# Shaping a minibinder against a bacterial nucleotidyltransferase domain

A tryptophan on a helix is the landmark of this binding site, which it shares with phenylalanines, arginines and aspartates. The target is a bacterial nucleotidyltransferase domain-containing protein, and its partner is a 66-residue minibinder. All structures and effects described here are computed, not measured.

Target sequence: MNKKAAVNVASRKYNPREKISRRAINSVVQRIISHYDVEKIILFGSYAYGNPMEGSDVDILVVMNHNKTNNRKQMFEISRMLAPREFPMDIIVRTPNDIQTRIPQGDWFLKDIVEKGLILFDRTR

Starting binder: LTEVEADMLDPVGLILRKPPNENQEEMLEKALAFVEELAKKYDEPIVKKTLERARKMLAEVRELNQ

Structure prediction before any mutation:
Amino acid sequence: MNKKAAVNVASRKYNPREKISRRAINSVVQRIISHYDVEKIILFGSYAYGNPMEGSDVDILVVMNHNKTNNRKQMFEISRMLAPREFPMDIIVRTPNDIQTRIPQGDWFLKDIVEKGLILFDRTR
Amino acid sequence: LTEVEADMLDPVGLILRKPPNENQEEMLEKALAFVEELAKKYDEPIVKKTLERARKMLAEVRELNQ
């Protein structure tokens, strides 16, 4: 169940009745950018658009180049690096080339994130 | 499935894991349309299962909006 809590926990425990703080989200962002060469991280879903329900996941898009076979494998690598997670989150990985080419081709999911999402990290800022 | 199509199945799965609520209808319609097009091209169990889940969830969300 929660076997890691007794040994190495130094941070706040997750409470699904509480909204996950921006500070907690930013802490995860900093861990990701310290391990990978990330171009941008964008918050989307209910935490970006202002309506998280009890137990809602934090949804992030990580924009980065990588040399894995596919985006899903890079997502698994990030997930493994973040384990154990302090709160529930969904991670989507796309390359900068994916952003540039897929939105003009009709990728409604990426378009929605780029238009409505909250930029948490941008290498050029 | 192409790499682009496979990449889209993850966000569709994310959408379908959320509890139904009245604000999801437009996004569910887009997800359903995408999976319906996949189902015309492919006879894979994951595509068929995803299509069934998307149809059910959209029906549930539409009931919330009545």

The tryptophan is the target's Trp108. Each design is compared with the reference, meaning the best binder so far, initially the starting sequence.

## R17Y

If the binder undergoes R17Y, its complex with the target is predicted to form less readily. Arg17, in the binder's first helix, makes a salt bridge with the target's Asp90. The tyrosine variant cannot be placed reliably, so its contacts are unknown, but a neutral ring presumably cannot replace the charge pairing. Arg17 stays.

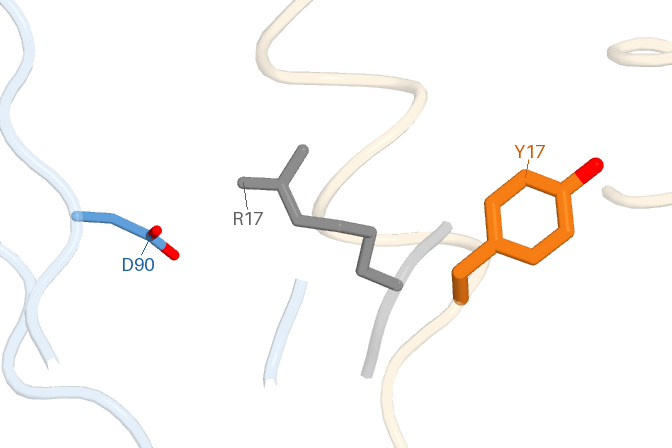
R17Y beside the target's Asp90, with the old side chain in gray, the new one in orange and target residues in blue. Each close-up shows one of several predicted models, with close polar atoms joined by dashes; the description keeps to bonds found in a majority of the models.

## D10N

When D10N is introduced into the reference, modelled binding weakens. Asp10, also in the first helix, pairs with the target's Arg72, whereas the variant has no dependable bound arrangement. Asparagine is about the size of aspartate but neutral, which points to charge as the useful property. Asp10 is retained.

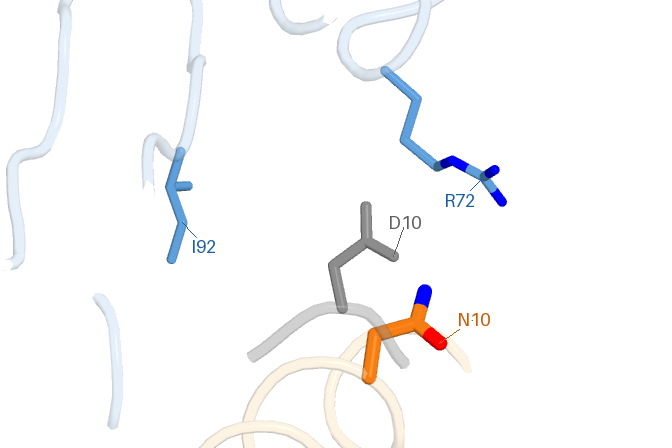
D10N with the target's Arg72 and Ile92.

## K18L

The K18L mutant shows greatly diminished binding in the prediction. From a binder loop, Lys18 forms salt bridges with the target's Asp59 and Asp90. With leucine, the binder's placement is uncertain; a hydrocarbon side chain probably offers these carboxylates little. The reference is unchanged.

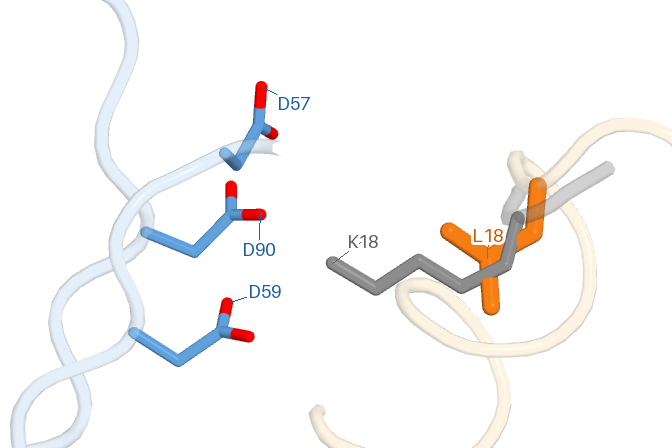
K18L with the target's Asp57, Asp59 and Asp90.

## M8E

Predicted affinity for the M8E variant goes down. Met8, in the first helix, rests against the target's Trp108, a good match for a flexible nonpolar chain. The variant yields no trustworthy complex, but a carboxylate is plausibly a poor partner for that ring and for the target's neighbouring Asp107. Met8 stays.

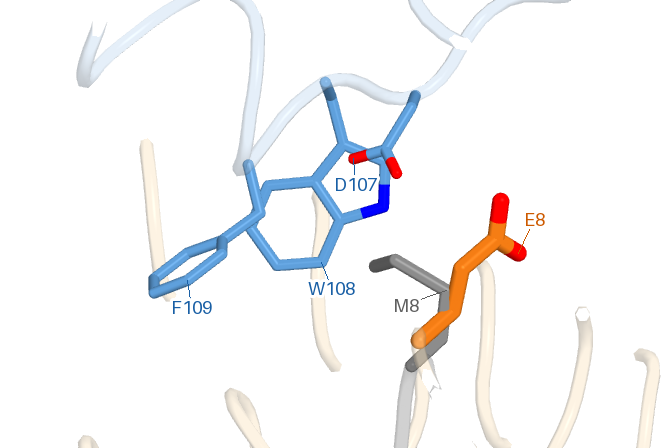
M8E with the target's Asp107, Trp108 and Phe109.

## V4E

If the binder takes on V4E, the complex is expected to form more readily. Val4, early in the first helix, lies against the target's Arg102, and Glu4 keeps that contact. No salt bridge appears, so the gain may come from a looser attraction between the acid and the arginine. This design becomes the reference.

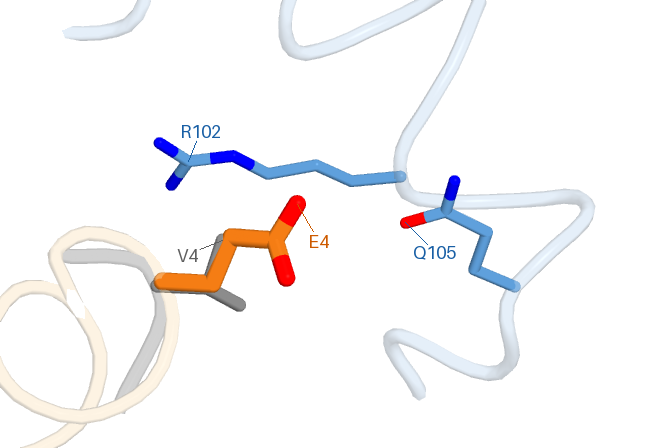
V4E with the target's Arg102 and Gln105.

## K18E

When K18E enters the new reference, predicted binding is much weaker. Here the loop's Lys18 pairs with the target's Asp59, and glutamate instead puts a negative charge beside that aspartate. Elsewhere, binder Leu14 gains contact with target Ile92, and binder Arg17 a salt bridge with target Asp57. Exchanging attraction for repulsion apparently outweighs these additions, and Lys18 is kept.

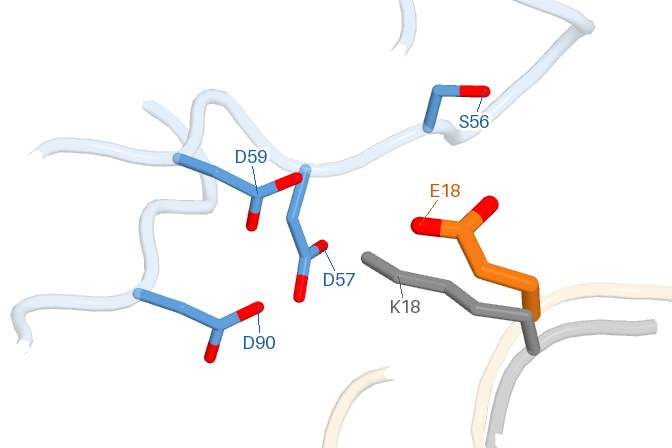
K18E with the target's Ser56, Asp57, Asp59 and Asp90.

## A31Y

For the A31Y mutant, computed binding is sharply diminished. Ala31, in the second helix, sits against the target's Trp108. Tyrosine touches it too, but the first helix's contacts change: Met8 loses the target's Trp108 and Phe109, and Pro11 loses its Ile92. The binder's Asp7 and Asp10 gain salt bridges to target Arg94, and Asp10 now meets Ile92.

A likely reading is that the bulky ring shifts the binder, at a cost the new charge pairs cannot repay. Ala31 stays.

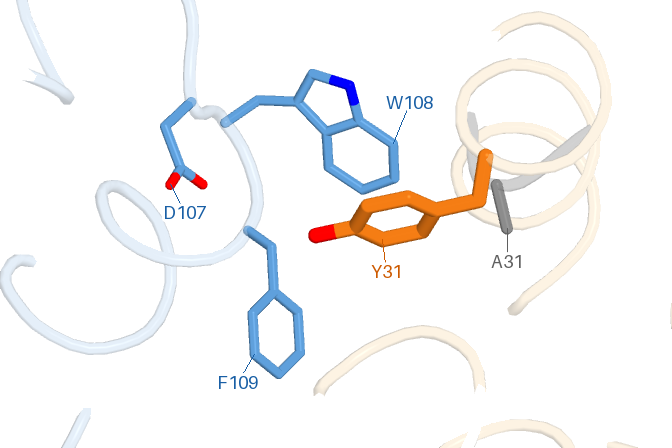
A31Y with the target's Asp107, Trp108 and Phe109.

## I15V

Predicted affinity for the I15V variant falls. Ile15 reaches from the first helix to the target's Trp108, while valine makes no lasting contact with the target. Both are nonpolar and branched, so the loss seems to be a matter of reach, valine being a carbon shorter. The reference keeps Ile15.

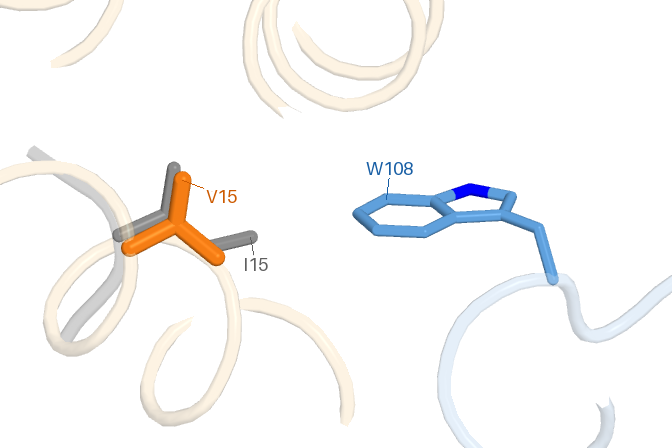
I15V with the target's Trp108.

## E37S

If the binder undergoes E37S, the complex is predicted to form about as readily. Neither glutamate nor serine at this second-helix position engages the target consistently, which probably explains the tolerance. The substitution is not carried forward.

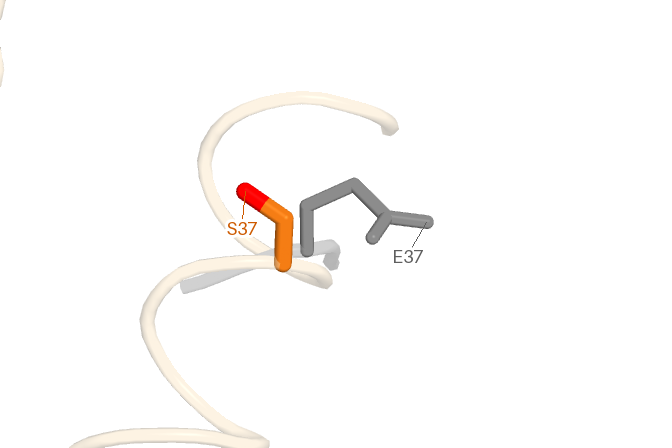
E37S, with no target residue near enough to be drawn.

## D10N on the V4E background

When D10N is introduced alongside Glu4, modelled binding is weakened. The salt bridge to the target's Arg72 disappears, and Asn10 only grazes Arg72, Met75 and Ile92. The binder's Pro11 also loses its packing against target Ile92. This supports the earlier inference that position 10 depends on its charge, and Asp10 stays.

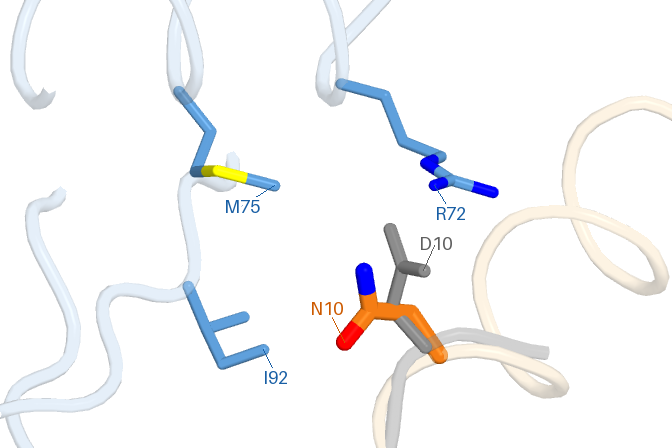
D10N with the target's Arg72, Met75 and Ile92.

## L14A

The L14A mutant has greatly diminished predicted binding. Leu14, in the first helix, nestles against the target's Phe44 and Asp90. Alanine merely brushes Asp90, and the binder's adjacent Ile15 loses contact with target Trp108. Leucine's bulk probably both buries surface and helps seat this turn of the helix. Leu14 is retained.

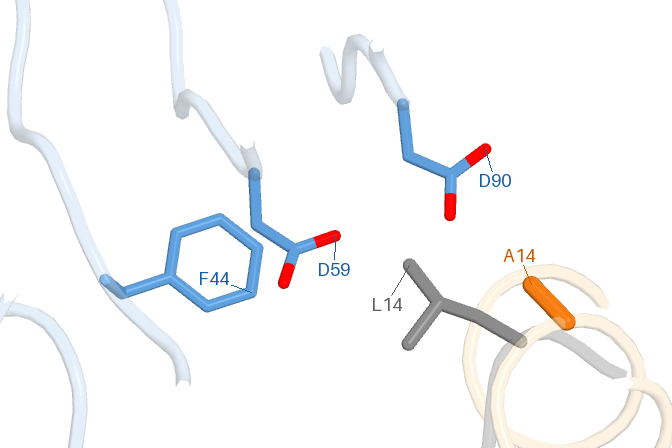
L14A with the target's Phe44, Asp59 and Asp90.

## K18L on the V4E background

Predicted affinity for this K18L variant drops steeply. Leucine cannot make the loop's salt bridge to the target's Asp59, and again no reliable complex emerges. Since neutral and acidic replacements both fare badly, the positive charge itself appears to matter. The reference is unchanged.

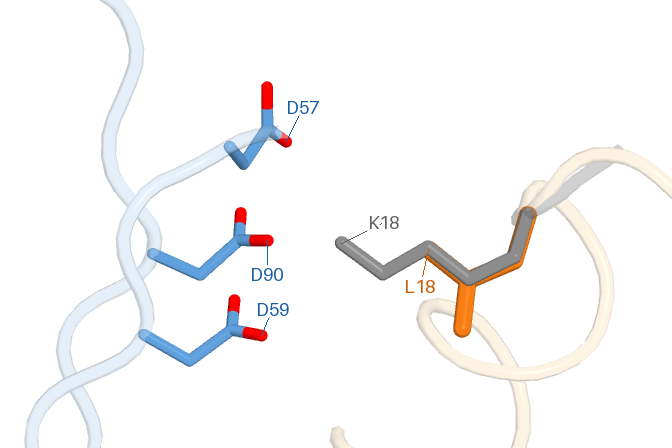
K18L, with the variant laid onto the earlier design's pose, beside the target's Asp57, Asp59 and Asp90.

## P11D

If the binder undergoes P11D, the complex is expected to form far more readily. Pro11, in the first helix, lies against the target's Ile92 and Phe109. Aspartate keeps the Phe109 contact and forms a salt bridge with target Arg94, although it also sits near the negatively charged Asp107.

Surrounding contacts adjust. Binder Leu14 picks up target Ile92, and binder Met8 trades Phe109 for Asp107. The binder's Glu4 also approaches Asp107, while its Asp7 loses packing against target Asn71 and Arg102.

The new salt bridge is a plausible source of the gain. Replacing proline also restores a backbone amide hydrogen, which may steady the helix, and this design cannot separate the two effects. It becomes the reference, carrying both V4E and P11D.

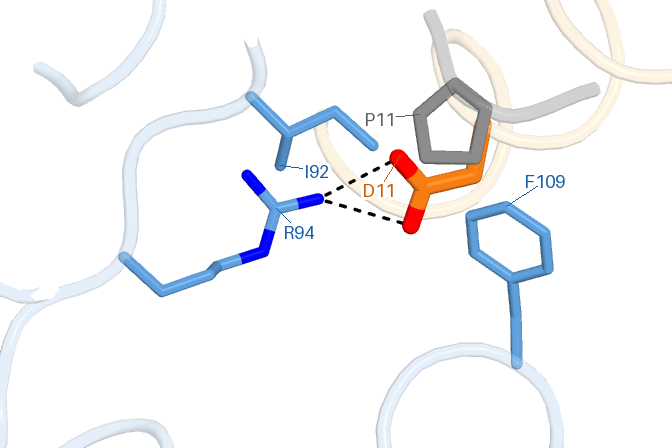
P11D with the target's Ile92, Arg94 and Phe109.

## E37S on the V4E and P11D background

When E37S is introduced into this reference, predicted binding is essentially unchanged. Position 37 still makes no persistent contact with the target, whichever side chain it carries. Glu37 remains.

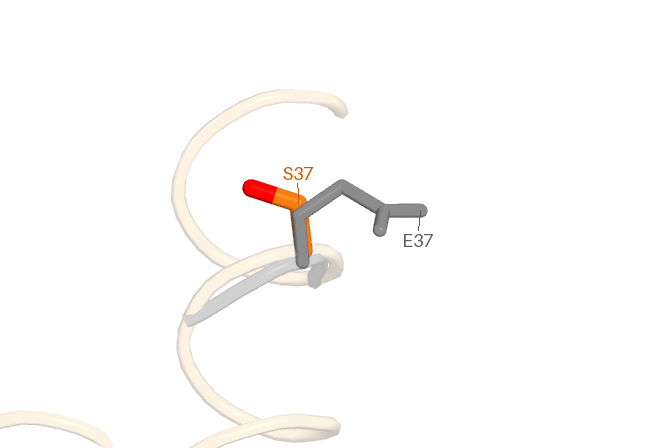
E37S, with no target residue within drawing range.

## E3K

In the E3K mutant, computed binding is preserved. Glu3, near the start of the first helix, touches the target's Asn70. Lysine instead donates a hydrogen bond to the backbone of target Thr69, and binder Pro19 gains contact with target Met53. The exchange appears roughly even despite the reversed charge, and it is not adopted.

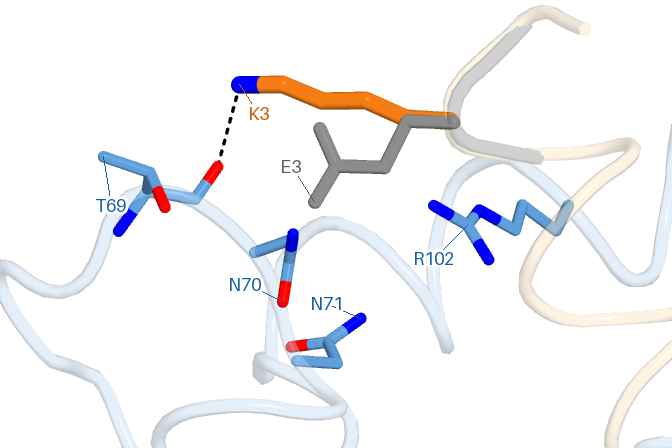
E3K with the target's Thr69, Asn70, Asn71 and Arg102.

## E3D

Predicted affinity for the E3D variant stays about the same. The shorter acid gives up the target's Asn70 and only skims its Arg102, suggesting that the Asn70 contact contributes little. The reference keeps Glu3.

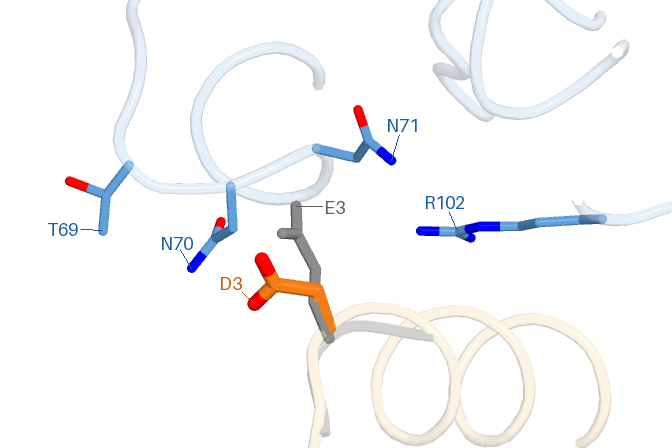
E3D with the target's Thr69, Asn70, Asn71 and Arg102.

## The final design: V4E with P11D

The best design overall combines V4E and P11D, and it is predicted to bind far better than the starting binder, with a confidently modelled interface.

Final binder: LTEEEADMLDDVGLILRKPPNENQEEMLEKALAFVEELAKKYDEPIVKKTLERARKMLAEVRELNQ

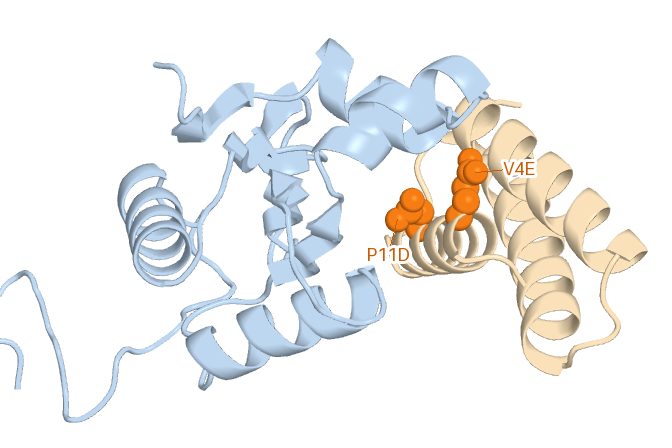
The whole final complex, with the target in pale blue, the binder in pale orange and the side chains introduced by V4E and P11D as orange spheres.

## What this target wants from a binder

The predictions favor charges matched to each part of the site. Acids suit binder positions 4, 10 and 11, opposite the target's Arg102, Arg72 and Arg94, respectively. The binder's Asp7 also pairs with Arg102, though no substitution tests it. Further along, the preference reverses: binder Arg17 pairs with target Asp90, and binder Lys18 with Asp57, Asp59 and Asp90.

At the nonpolar positions, the predictions favor a close fit in size. The binder's Leu14 covers target Phe44 and Ile92, its Ile15 reaches Trp108 and Phe109, and its small Ala31 lies against Trp108. Methionine is preferred to glutamate at position 8. Binder Met27 and Lys30 also touch the aromatic patch, but their importance is untested.

The changes to avoid, by these predictions, are neutralizing binder positions 10, 17 or 18, placing an acid at 8 or 18, shortening 14 or 15, and putting a large ring at 31. Positions 3 and 37 tolerate the substitutions tried and look like the freest places to vary.